The target is a DUF6985 domain-containing protein from unclassified Lachnospiraceae, possibly just one domain of it.

Target sequence: METICKDRVFGEMTYKHRWYKQQSVTMFGKSWNIKVVAKAYSGKHITEEQRRAYRIFSEKEEEVLKRVGEKLKSYVNDSLEAGLIGGDEIKKVEQVCELEQMITPTSLLFKQDGTAILLFDCVWDVENGVSVNLFPEMIVGPQDIFL

Starting minibinder: FFFFFFFSSSPSPSTMPRHFKELVEEFKKNPPNEETAEEAKHYYLEFYARFGKGLTREDEKAIQILFHLLARVRRGRRGGDRRRRRREWRDDDD

The predicted pose of the binder on its target:
Amino acid sequence: METICKDRVFGEMTYKHRWYKQQSVTMFGKSWNIKVVAKAYSGKHITEEQRRAYRIFSEKEEEVLKRVGEKLKSYVNDSLEAGLIGGDEIKKVEQVCELEQMITPTSLLFKQDGTAILLFDCVWDVENGVSVNLFPEMIVGPQDIFL
Amino acid sequence: FFFFFFFSSSPSPSTMPRHFKELVEEFKKNPPNEETAEEAKHYYLEFYARFGKGLTREDEKAIQILFHLLARVRRGRRGGDRRRRRREWRDDDD
């Protein structure tokens, strides 16, 4: 059973195991429709920490996503250089827009404590993908590290 | 590299590894077991959250490589059940 609410910060959300909605973002020179998720446990409540994190993201969205792109570019190049990723599909990235060929944004997840994580599928790790923990200090890693 | 195994509390500047590059190389040569990898993951996530602003670019890069190596330890254990393990927060049926 899906439940709908209108949260004062997130807006209209649907509950199915967690709260979610669809939202458009611009990354890698392209528009993407991603799932915004507020993780909820017992009680089904969105927390004030989640609301605060979403508001900060929303107010600075263009700046944050630009930094995410640059961090992902550095991450791919550093990982290639270190021999941690490879293959015919993965080449040194010169421009952020080239990441569109390797990395697909899928979700923006807010944990109950307000941790905010952008999640991506990627061609070098179908199981774990890649992710960016946004605050307080932005860092890239496989999704399993942050979840 | 015993200082990973002696971290029993929250990270502090006094417990910062002085040579993250050496740490990365040690993990490449001697990958940790799953338990140690999980402990290192939690420690360095908290460490980066608290002290990441003060790190050099080379230290930040080394920590990101470390996370990649730690994730590999866990992936190697999940071969048979990977596609069946949906994360509870994730709902792909919509």

Every structure and every effect on binding below comes from computational prediction, not from measurement.

## Trial 1: Y48F/K61E

In the starting binder, Y48 on helix 3 rests against target E137 and I139 and hydrogen-bonds to the backbone of M138. K61, on helix 4, lies against target D78 and forms a salt bridge with E81.

The Y48F/K61E variant is predicted to lose affinity, so the starting binder remains the working design. F48 keeps only the I139 contact, and E61 just grazes D78. Phenylalanine has no hydroxyl for the hydrogen bond, and glutamate brings negative charge to an acidic patch, so either substitution could be responsible.

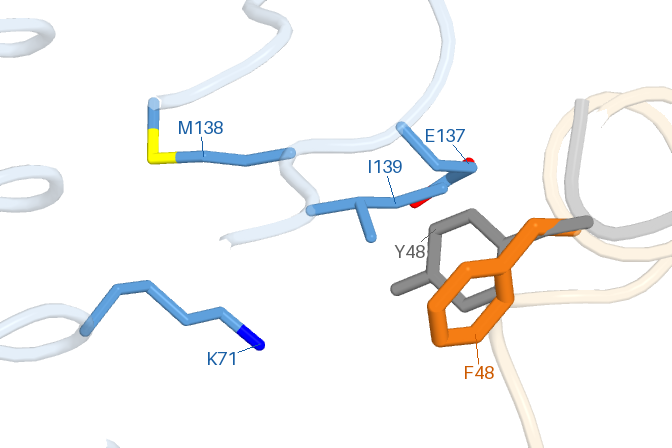
Y48F near target K71, E137, M138 and I139, with the old side chain in gray, the new one in orange and target residues in blue. Only one of the repeated predictions is pictured each time, with dashes for its possible hydrogen bonds; the discussion ignores those that don't recur across predictions.

## Trial 2: K61R/R72W

This trial replaces K61, the partner of target D78 and E81, and R72, a helix 4 residue that only brushes target L84.

Modelled binding goes down with K61R/R72W, and the pair is dropped. R61 still lies against D78 but loses the E81 salt bridge, while W72 finds no lasting partner. Positive charge alone may not be enough at position 61, though the tryptophan could also be at fault.

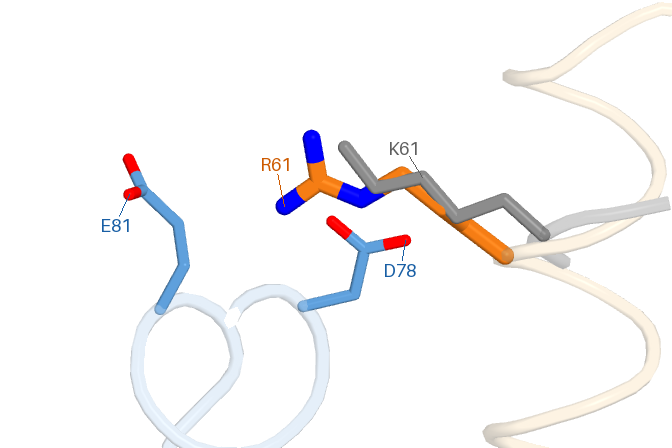
K61R beside target D78 and E81.

## Trial 3: Y48A/R78G

Alanine removes the ring with which Y48 meets target E137, M138 and I139. Binder R78 sits in a loop and has no stable contact with the target.

When it comes to Y48A/R78G, predicted binding gets worse, and the working design stands. A48 touches only I139, and G78 remains unengaged. New salt bridges in the binder's tail, from D92 to target R18 and K35 and from D94 to K16, do not make up the difference. As with phenylalanine, the lost M138 hydrogen bond and E137 contact are plausible causes.

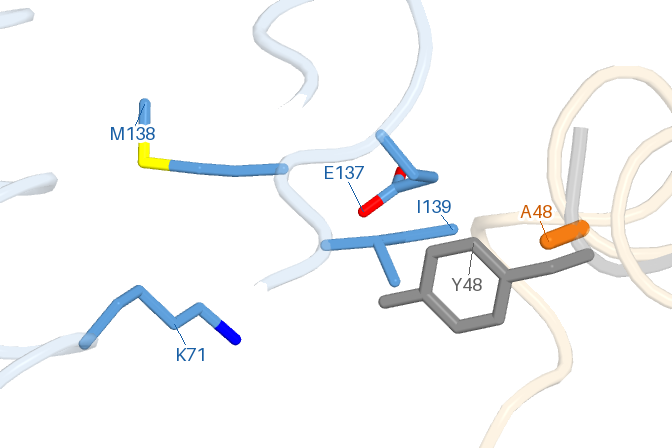
Y48A with target K71, E137, M138 and I139.

## Trial 4: E60L/E88M

On binder helix 4, E60 forms a salt bridge with target K71. E88, in the tail, holds no consistent contact.

Engineered into the working design, E60L/E88M is expected to loosen binding and is not kept. L60 disengages, and M88 merely skims target R18, K35 and V37. Binder R86 gains a hydrogen bond to N128, and D92 a salt bridge with K35. Leucine cannot pair with a lysine's charge, which probably costs more than these gains return.

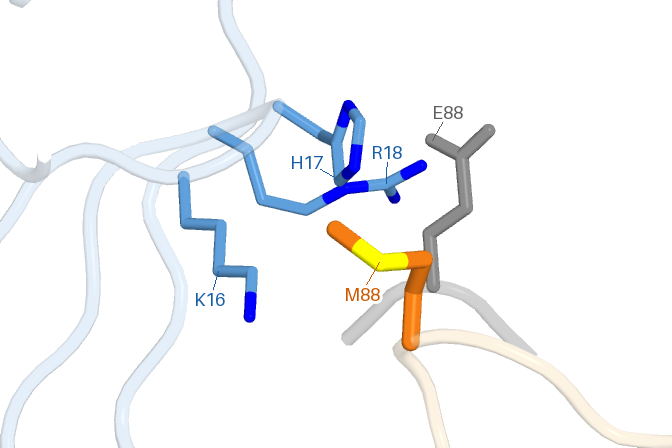
E88M near target K16, H17 and R18, with the old binder laid onto the new pose.

## Trial 5: K61T/A71W

Binder K61, which reaches target D78 and E81, changes together with A71, a small helix 4 residue tucked against target P142 and I145.

Consider the prediction for K61T/A71W: it hurts binding badly, and the variant is discarded. The binder can no longer be placed reliably, so its new contacts are unknown. Tryptophan is probably too large for the space alanine occupies, and threonine lacks lysine's reach and charge.

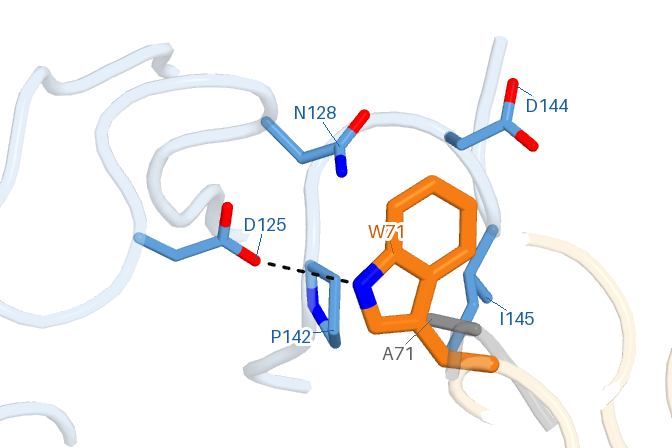
A71W among target D125, N128, P142, D144 and I145.

## Trial 6: P11L/H68I

Binder P11 lies in a loop with no regular target contact. H68, on helix 4, hydrogen-bonds to target Y75 and leans on L84.

After P11L/H68I, predicted affinity is higher, and this variant becomes the working design. I68 gives up the hydrogen bond but nestles against Y75, L84 and now P142. These largely nonpolar neighbors seem to suit a branched hydrocarbon better than a polar ring. L11 stays unengaged, making I68 the likelier contributor, although neither is tried alone.

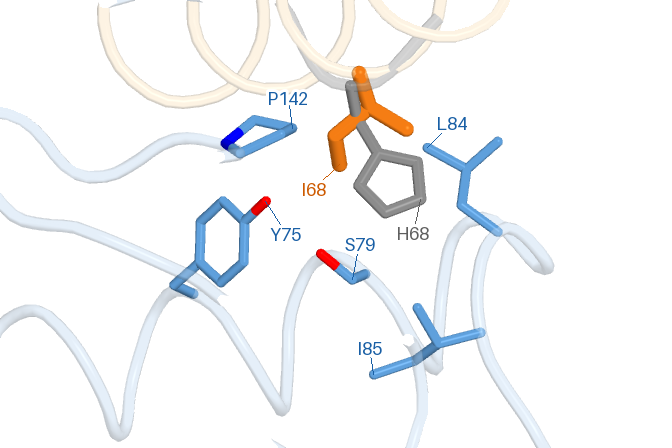
H68I with target Y75, S79, L84, I85 and P142.

## Trial 7: E60A/L70M

Two helix 4 residues change: E60, the salt-bridge partner of target K71, and L70, which lightly touches target I145.

The E60A/L70M variant loses affinity in the model and is set aside. Neither new side chain keeps a dependable contact. Leucine and alanine at position 60 both forfeit the salt bridge and both accompany a decline, which suggests that the negative charge matters.

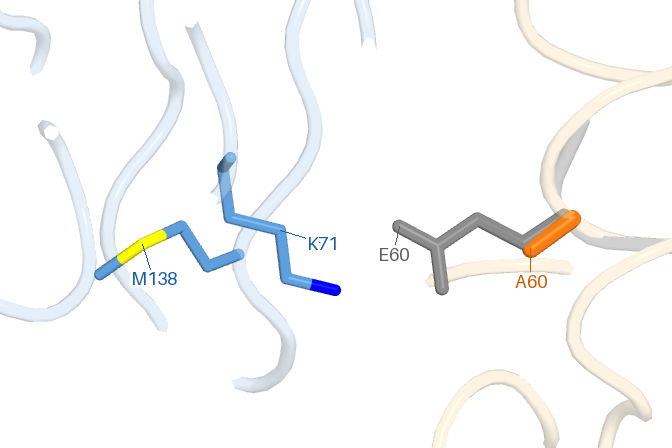
E60A near target K71 and M138.

## Trial 8: K41Y/K53H

On binder helix 3, K41 lies against target I145, and K53 makes a glancing contact with target E137.

Computed binding falls sharply with K41Y/K53H, leaving the working design unchanged. Y41 and H53 touch the same residues as their predecessors, and binder R86 picks up target E127. However, binder L45 loses I145, and Q64 loses a hydrogen bond to the target's V140 backbone. The bulky tyrosine may disturb the fit around I145, but the contacts at the substituted positions do not explain so large a drop.

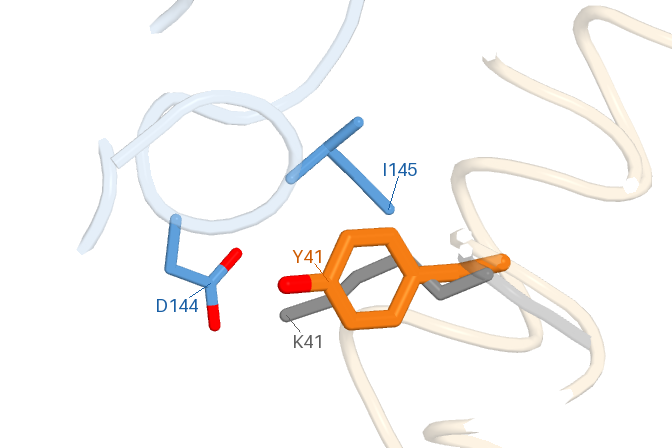
K41Y beside target D144 and I145.

## Trial 9: F67P/E88K

F67, within binder helix 4, presses against target I139 and I145. In the tail, E88 now grazes target K39.

With F67P/E88K, binding is predicted to get much worse, and the pair is dropped. No trustworthy bound arrangement emerges. Proline removes the aromatic ring and tends to break helices, so it is the main suspect, though a lysine near K39 could add repulsion.

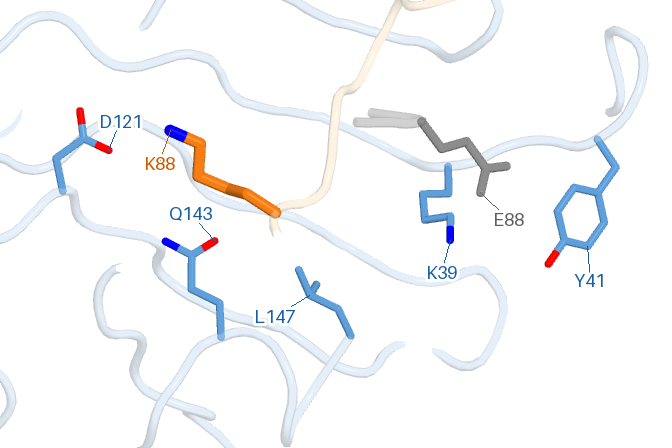
E88K near target K39, Y41, D121, Q143 and L147, with the variant laid onto the earlier design's pose.

## Trial 10: L45E/Y48F

Both positions lie on binder helix 3. L45 covers target I145 and F146, while Y48 meets E137, I139 and the M138 backbone.

Built into the working design, L45E/Y48F greatly loosens modelled binding and is not carried forward. The binder's placement again becomes uncertain. Forcing a carboxylate against hydrophobic side chains is likely costly, and it would compound the loss of the tyrosine hydroxyl.

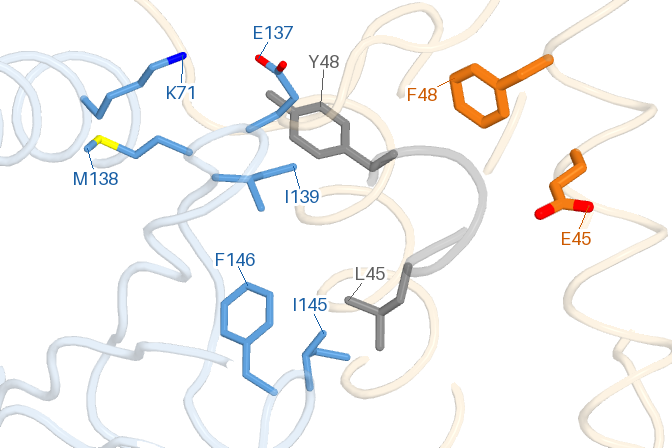
L45E/Y48F with target K71, E137, M138, I139, I145 and F146, the variant laid onto the earlier design's pose.

## Trial 11: K41A/R57Q

Binder K41 rests on target I145, and R57, on helix 4, forms a salt bridge with target D78.

As for K41A/R57Q, it makes little difference to predicted binding, and the working design stays. A41 only brushes I145, and Q57 lets go of D78. Both original contacts appear dispensable, perhaps because binder K61 also serves that acidic patch. Position 41 seems to accept a smaller side chain more readily than a bulkier one.

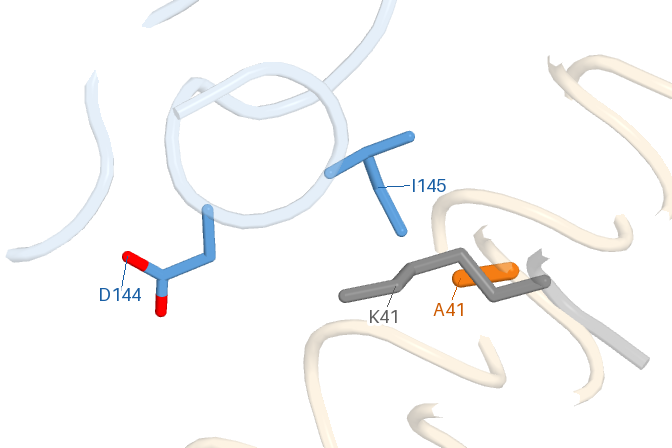
K41A beside target D144 and I145.

## Trial 12: I65L/A71S

On binder helix 4, I65 contacts target L84, and A71 fits against target P142 and I145.

After I65L/A71S, computed affinity is higher, and both substitutions join P11L/H68I in the working design. L65 reaches S79 and A82 as well as L84. S71 keeps alanine's contacts and adds a hydrogen bond to D144. Binder K28 and L69 also settle against L84, with K28 hydrogen-bonding to the A82 backbone. Leucine's shape may fit better, and serine, unlike tryptophan, adds a polar group with little bulk. Their separate shares are unknown.

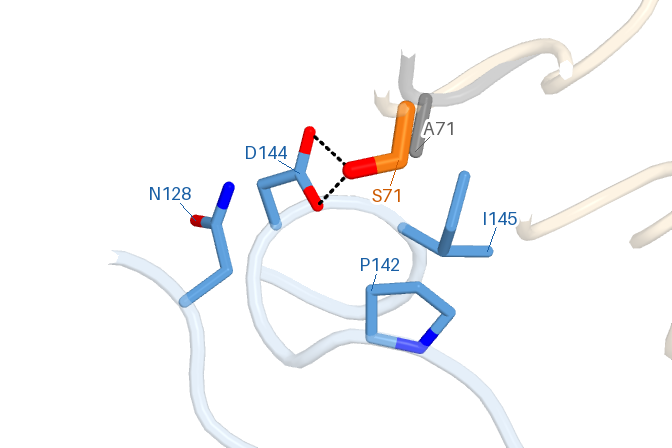
A71S with target N128, P142, D144 and I145.

## Trial 13: I63R/L70I

I63, on binder helix 4, sits against target I139, while L70 has only a faint contact with target I145.

The I63R/L70I variant is predicted to lose much of its affinity and is discarded. R63 hardly reaches I139. I70 closes on I145, but binder L45 loses I145 and F146, and Y48 loses its M138 hydrogen bond. A long, charged arginine or a differently branched isoleucine may be shifting helix 3 out of place.

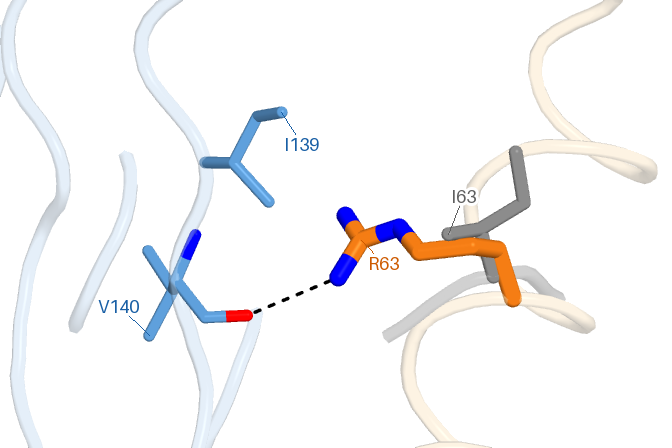
I63R near target I139 and V140.

## Trial 14: W89L/D94Q

In the binder's tail, W89 now lies against target L109 and L147, while D94 has no persistent partner.

Expected binding is roughly flat with W89L/D94Q, so the working design is retained. L89 touches the same leucines, and Q94 stays free. A smaller hydrophobic side chain apparently suffices at position 89.

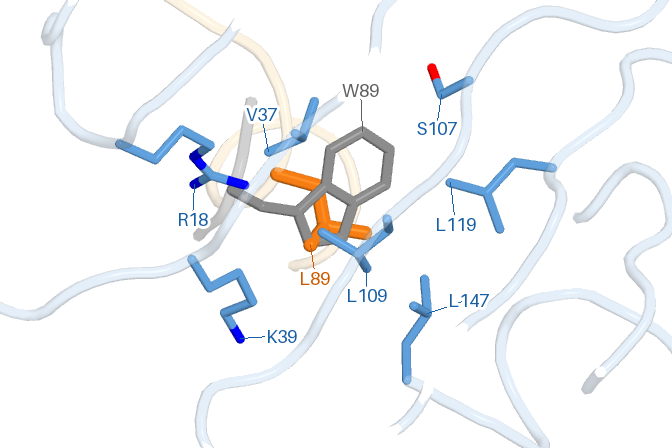
W89L with target R18, V37, K39, S107, L109, L119 and L147.

## Trial 15: F67L/R85E

Binder F67 now spans target I139, I145 and F146. R85, in the tail, makes no sustained contact.

For F67L/R85E, modelled binding gets worse, and the pair is not adopted. L67 retains only I145, and E85 is unengaged. Binder Q64 also slips off target Y75 and V140, and L65 off S79. Leucine suits a helix better than proline does, but seems too small to span this patch.

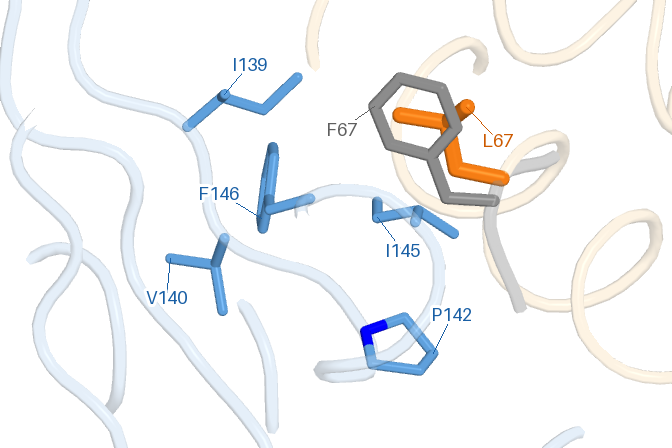
F67L with target I139, V140, P142, I145 and F146.

## What the target wants

The best design carries P11L/I65L/H68I/A71S. It is predicted to bind far better than the starting binder, with a confidently modelled interface.

Final sequence: FFFFFFFSSSLSPSTMPRHFKELVEEFKKNPPNEETAEEAKHYYLEFYARFGKGLTREDEKAIQLLFILLSRVRRGRRGGDRRRRRREWRDDDD

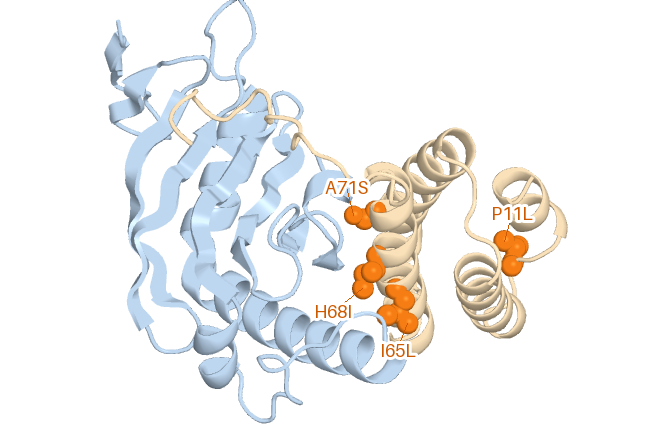
The final complex, with the target in pale blue, the binder in pale orange and the side chains that differ from the start as orange spheres.

Substitutions were always tried in pairs, so preferences at single positions are inferences. The predictions favor a hydrophobic center on binder helices 3 and 4: L45, I63 and aromatic F67 over target I139, I145 and F146, with L65 and I68 around target L84. They favor a small residue at binder position 71, where serine can hydrogen-bond to target D144.

Around that center, the predictions favor binder Y48 for the M138 backbone, E60 for target K71, and K61 for target D78 and E81. Binder K41, R57 and W89 look more replaceable, and extra tail contacts do not appear to offset losses on the helices. The changes to avoid are charge at binder positions 45 and 63, bulky rings at 41 and 71, and proline or a smaller side chain at 67.